Client: A tryptophan sits on a helix at this site, among leucines and phenylalanines, with acidic residues on the nearby strand and loops. The target is an effector-binding domain-containing protein from Helcobacillus: MPQSPAPFESVTVLAPEAEPIAVVKQTGLTFADLPALMDAVFTHLMPTLAAQGVELVGAPLSYYTRLEPSGIDVQVGFPIAEESTAALSEPLQLADTEYTVELSHLPESRVAAHTYMGGYDGLGGAWQSFLGQVAERGLVPTKHFWEVYVTEPTADGDPALNRTDLFIALDNDEDGEPDDLVA

The starting nanobody is: QVQLQQSGGGLVQAGGSLRLSCAASGRTSTIRFIGWFRQAPGKEREFVGGIDWDSGDTTYADSVRGRFTISRDDAKATVYLQMNSLKPEDTAVYYCATAYFGFGLDDSDLYKIWGQGTQVTVSS

Co-folded model of the target and the binder:
């Protein structure tokens, strides 16, 4: 799915087609592990993919499949062109690291989207506000969510101009909406 | 909206135990995480620990690790804070709160819905 040219100024429901991504997958991470992973991926992934002729079709992203006190499962990388997926039929070595790059996909489901404008230290608050609004609309989120880092921050850039698009996959009828609580 | 009703608390001697309850009602299907905080007079709110609603996975502040345990009773939509080996420095008003998301679990500013608070006093 192409990146939206305009921010999602309010919570917006989308039904995107499947989107292939080239990612480094990690499981069982702590929050302290994330900066090193992000640094390694954002330093080495574009050159590695370029050497294989892989066409990137959007901004970098982090796709979370588990976020719990005991561990974080995350996939960090880029959306890629459909015609590039064959180059990732086998995992690749991420150059100058011990990580591998592999083909994955963002989920095929309805998603809720909202744009956060601000510095990365505000992402926690942005997620809380976004998911509060999702709940107010009666939408049922899954545990699969991602951030798209639309802008590249600079060392002297204004953090208020950083754009991060937030996405969460929504439940469908088959997944149900287990209510862990009864009144 | 979610509503949180707290109960338990009171006065206990050092070395004793108390169990606090935090009962959720309303739109409880939106709950992702329940955190416990405490605030002593003249101090900032301090994270105590929390529980991921779906998985039951827990985390604790270092000051209470090994002494406090958080659990959930799904049938009652209630989270418990079991406090053992209590010390005078545990004296505070204890709050439970909900968060929609798991980033920044120890940052009280990220919790939108709060219980009313329960006094715990530990005498020496």
């Amino acid at each position: 799915m192409p990146q939206s040219p305009a921010p999602f100024e309010s919570v917006t429901v989308l039904a995107p087609e499947a989107e292939p991504i080239a990612v480094v997958k990690q499981t069982g991470l702590t929050f302290a592990d994330l900066p090193a992973l992000m640094d390694a991926v954002f330093t080495h992934l574009m050159p590695t993919l370029a050497a294989q002729g892989v066409e990137l079709v959007g901004a970098p992203l982090s796709y979370y499949t588990r976020l719990e006190p005991s561990g974080i499962d995350v996939q960090v990388g880029f959306p890629i062109a459909e015609e590039s997926t064959a180059a990732l039929s086998e995992p690749l070595q991420l150059a100058d690291t011990e990580y591998t790059v592999e083909l994955s996909h963002l989920p095929e489901s309805r998603v809720a989207a909202h744009t956060y404008m601000g510095g990365y230290d505000g992402l926690g608050g942005a997620w809380q506000s976004f998911l509060g609004q999702v709940a107010e609309r009666g939408l049922v989120p899954t545990k699969h969510f991602w951030e798209v880092y639309v802008t590249e921050p600079t060392a002297d850039g204004d953090p208020a101009l950083n754009r991060t698009d937030l996405f969460i996959a929504l439940d469908n009828d088959e997944d149900g909406e287990p209510d862990d609580l009864v009144a | 909206q979610v509503q949180l009703q707290q109960s338990g608390g009171g006065l206990v001697q050092a070395g004793g135990s108390l169990r606090l309850s935090c009962a959720a009602s309303g739109r409880t299907s939106t709950i992702r995480f329940i955190g416990w905080f405490r605030q002593a007079p003249g101090k900032e709110r301090e994270f105590v620990g929390g529980i991921d609603w779906d998985s039951g996975d827990t985390t604790y502040a270092d000051s209470v690790r090994g002494r406090f345990t958080i659990s959930r009773d799904d049938a009652k939509a209630t989270v418990y804070l079991q406090m053992n080996s209590l010390k005078p420095e545990d004296t505070a008003v204890y709050y439970c709160a909900t968060a929609y998301f798991g980033f920044g679990l120890d940052d009280s500013d990220l919790y939108k819905i709060w219980g009313q608070g329960t006094q715990v006093t530990v005498s020496s």

Consultant: Every structure and binding effect here is computed, not measured. Numbering runs sequentially along each chain, without an antibody scheme.

Client: What does the binder substitution F103M do?

Consultant: Predicted affinity is essentially unchanged, so the starting design remains the incumbent. In CDR3, F103 lies against the target's F31, Y64, L67 and W127. Methionine keeps only F31, which suggests the ring is dispensable.

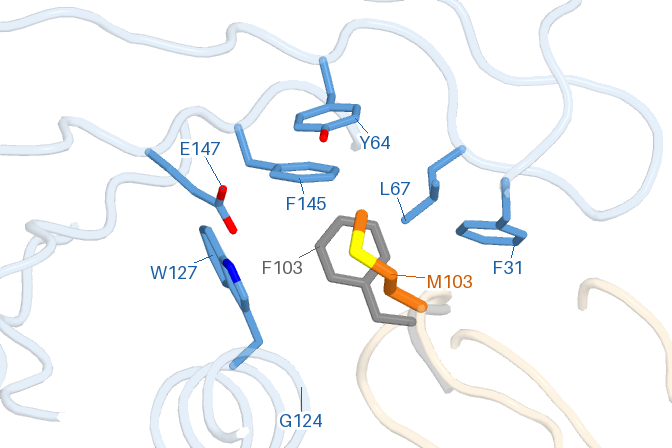
F103M near target F31, Y64, L67 and W127, with the old side chain gray, the new one orange and target residues blue. In every panel, a dashed line is a polar contact in that particular model; the description keeps to bonds found in a majority of the models.

Client: And I31V, in CDR1?

Consultant: Predicted binding holds level, and the incumbent stays. Neither side chain makes lasting contact, although binder R27 loses its hydrogen bond to the backbone of target A135.

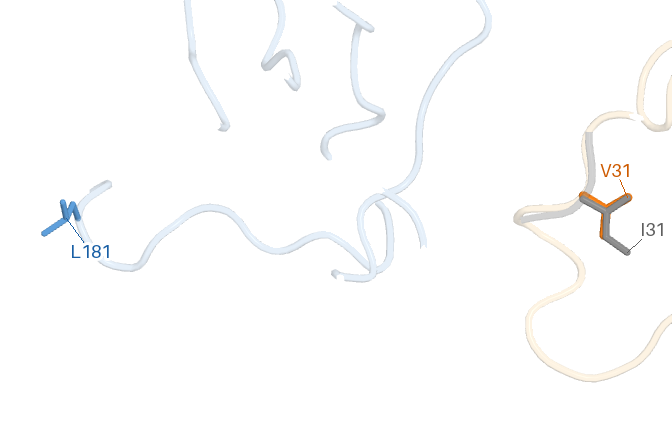
I31V with target L181.

Client: What about T30N/D52L/Y100N/F103V?

Consultant: Predicted binding is much weaker, with no reliable placement of the binder. Previously, T30 touched target A135, D52 sat near E68, Y100 covered L131 and G132, and F103 reached W127. Shrinking both aromatics may cost hydrophobic contact, but no substitution is isolated.

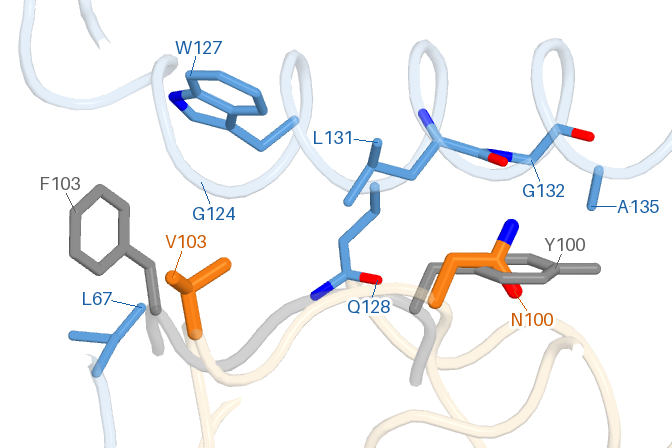
F103V and Y100N overlaid on the earlier pose, near target L67, W127 and L131.

Client: How does R27V/R32E/W53F/F101Y fare?

Consultant: The set is computed to be neutral and is not kept. The pose shifts, both arginines' hydrogen bonds to the target backbone disappear, and position 53 still makes no stable contact. F101 lay among target L67, W127, L131 and F145; tyrosine instead lies along L67, E68 and P69, hydrogen-bonding to L67's backbone.

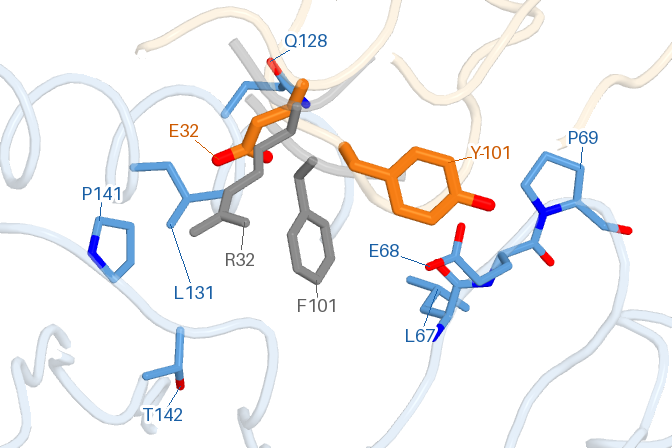
F101Y and R32E near target L67, E68, P69 and P141.

Client: Next, D57E/A99L/F101L/F103M?

Consultant: Predicted affinity is higher, making this the incumbent. L99 rests against target Q128, which alanine only grazed, while binder L110 loses that contact. L101 keeps the phenylalanine's hydrophobic partners, and M103 touches F31 and L67. E57 retains the hydrogen bonds to target S70. Fuller packing at Q128 may help, but the credit belongs to the set.

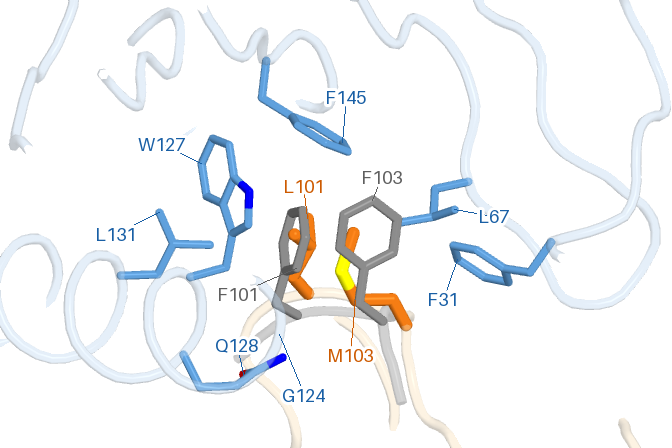
F101L and F103M near target F31, L67, W127, L131 and F145.

Client: What happens with R27A/S29T/S55D/T58A?

Consultant: This is computed to be strongly unfavorable, and no dependable pose emerges. Alanine cannot make R27's hydrogen bond to target A135, while the other positions only brushed V140, E68 and P69. Aspartate at 55 might repel E68, though this round cannot single it out.

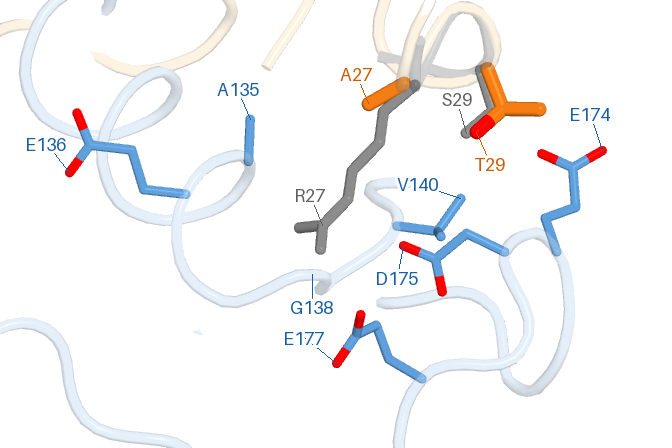
R27A and S29T overlaid on the earlier pose, near target A135, V140 and D175.

Client: And L101Q?

Consultant: Predicted affinity is far lower. Glutamine touches the same target residues, L67, W127, L131 and F145, and keeps the backbone hydrogen bond to Q128. The likely cost is burying a polar amide among hydrophobic side chains.

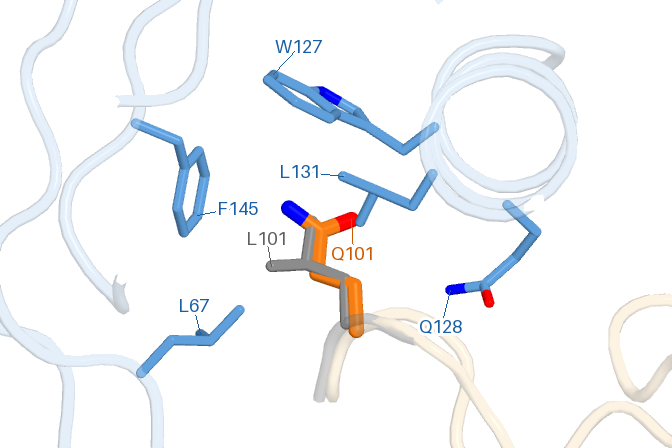
L101Q with target L67, W127, Q128, L131 and F145.

Client: What of its neighbor, with G102L?

Consultant: Predicted binding is much weaker, and the pose becomes uncertain. Glycine only skims target F31 and L67. The loop may lack room for a side chain here, or need a backbone shape that glycine allows.

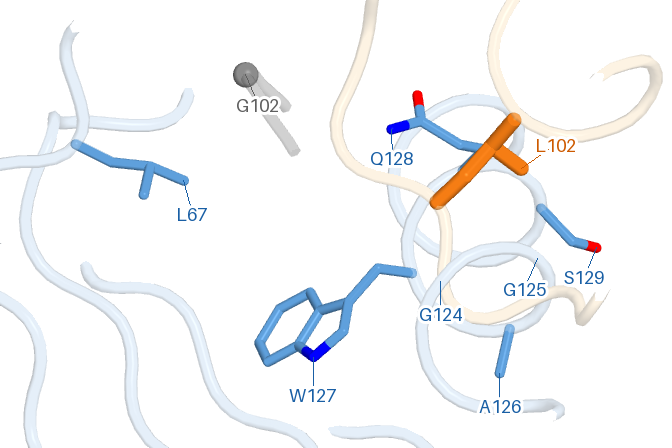
G102L overlaid on the earlier pose, near target L67, G124 and W127.

Client: How about T30W/D52F/E57H/G102N?

Consultant: The combination is computed to be very unfavorable. W30 extends from target A135 to G138, L139 and P141, F52 meets P69, and N102 hydrogen-bonds to L67's backbone. However, H57 loses the hydrogen bonds to S70, and binder R32 and D54 leave target K143, with D54 now near the like-charged E68. These losses, or replacing the glycine, may outweigh the new contacts.

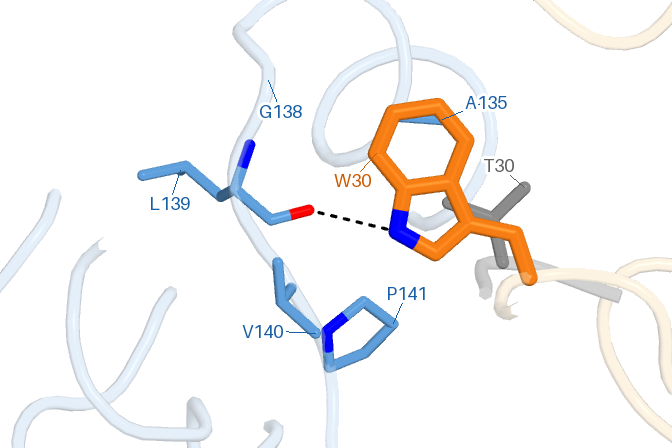
T30W with target A135, G138, L139 and P141.

Client: And R32V?

Consultant: Predicted affinity is much lower, with no trustworthy pose. The incumbent's R32 lies against target K143, which valine may be too short to reach. Yet R32E was tolerated within a set that shifted the pose, so the need for arginine may depend on context.

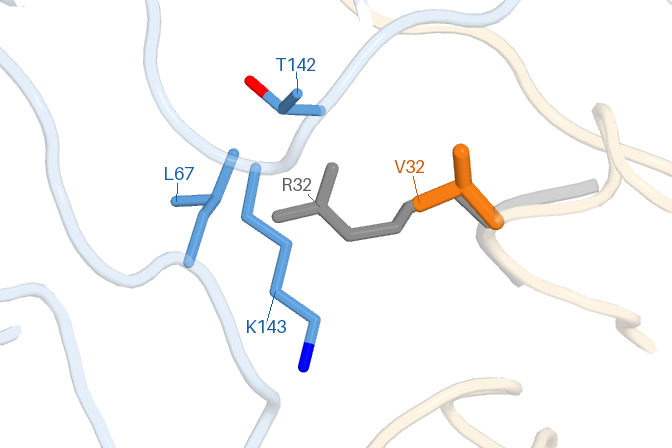
R32V overlaid on the earlier pose, near target L67, T142 and K143.

Client: What does D52S do?

Consultant: Predicted binding is stronger, and this becomes the incumbent. In CDR2, aspartate placed a negative charge beside target E68; serine hydrogen-bonds to it instead. Binder S55 also bonds to E68 and E57 gains a salt bridge with target R66, although R32's packing and D54's salt bridge with K143 are lost. Exchanging repulsion for a hydrogen bond plausibly explains the gain.

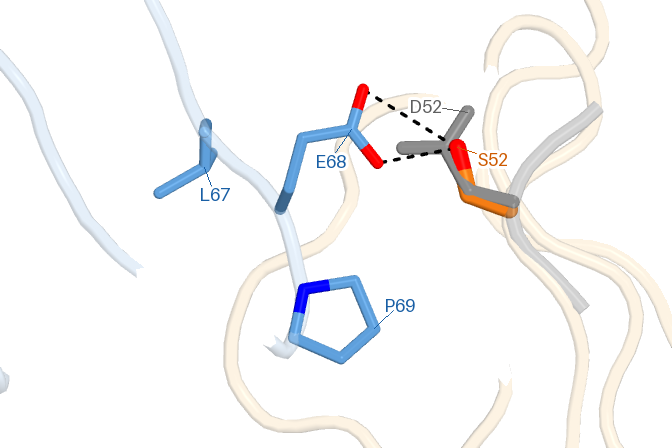
D52S with target L67, E68 and P69.

Client: And L101D?

Consultant: Predicted affinity is sharply lower. Of leucine's hydrophobic partners, aspartate keeps only target L131, and the backbone hydrogen bond to Q128 goes too. As with glutamine, a polar group seems ill-suited to this patch.

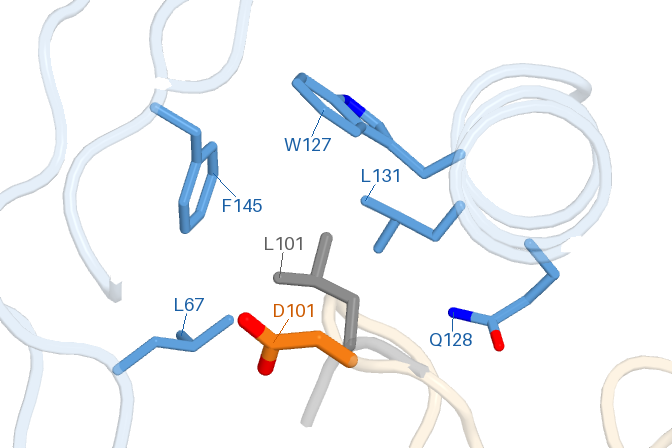
L101D with target L67, W127, Q128, L131 and F145.

Client: What about T30L/R32D/Y100N/G102I?

Consultant: Predicted binding is far weaker, and the binder has no convincing placement. The set alters T30's contact with target A135, removes the arginine that bonds to P141's backbone and the ring covering L131, and adds bulk beside L67. Substitutions at 32 and 102 were each unfavorable alone, but their shares here are unknown.

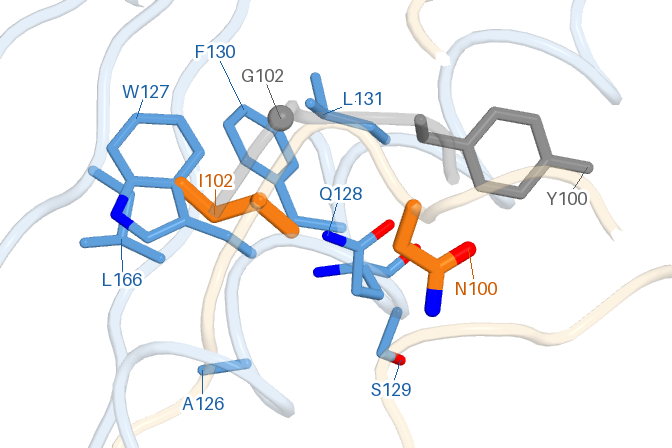
Y100N and G102I overlaid on the earlier pose, near target W127, Q128 and L131.

Client: How does T58V compare?

Consultant: It is computed to be neutral, so the incumbent stands. Either residue only grazes target P69. Binder D54 regains its salt bridge with K143, while T59 loses contact with P69.

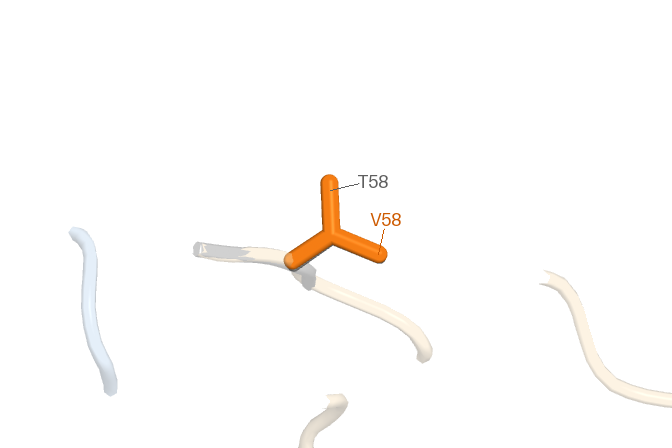
T58V, with no target residue near enough to draw.

Client: And D109E?

Consultant: Predicted affinity stays about the same, and the substitution is not kept. Neither acid makes persistent contact with the target.

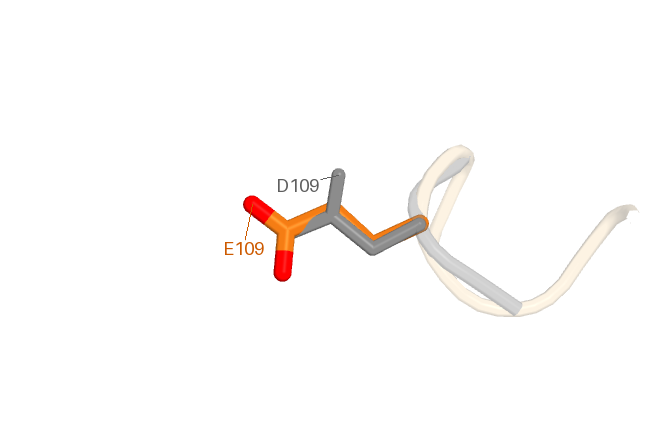
D109E, with no target residue within drawing range.

Client: Which design comes out best?

Consultant: The one carrying D52S/D57E/A99L/F101L/F103M, with a confidently modelled interface and much stronger predicted binding than the start: QVQLQQSGGGLVQAGGSLRLSCAASGRTSTIRFIGWFRQAPGKEREFVGGISWDSGETTYADSVRGRFTISRDDAKATVYLQMNSLKPEDTAVYYCATLYLGMGLDDSDLYKIWGQGTQVTVSS

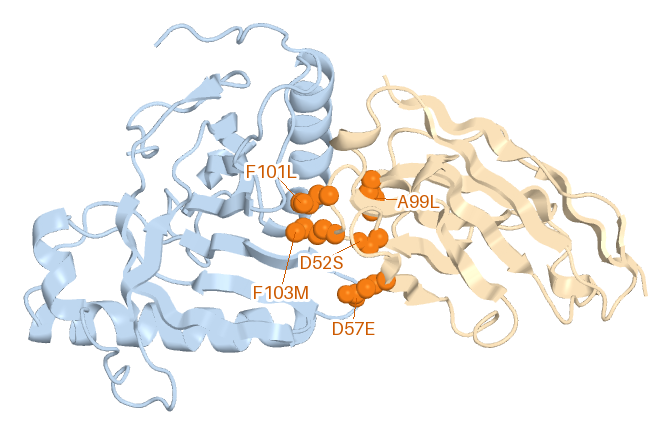
The final complex, with the target pale blue, the binder pale orange and side chains differing from the start as orange spheres.

Client: So what does this target want from a binder?

Consultant: The predictions favor a hydrophobic CDR3: leucine at 101 against target L67, W127, L131 and F145, methionine or phenylalanine at 103 against F31, and glycine between them. The best design also has L99 on Q128 and Y100 over L131 and G132, though neither is tested alone.

In CDR2, they favor a small, neutral hydrogen-bond donor at 52 facing target E68, accompanied by S55 and by E57 reaching R66 and S70. In CDR1, R32 is best retained, bonding to P141's backbone, while R27 pairs with target D175. Positions 31, 58 and 109 tolerate conservative substitutions without predicted gain. The things to avoid are glutamine or aspartate at 101, bulk at 102, valine at 32 and a negative charge at 52.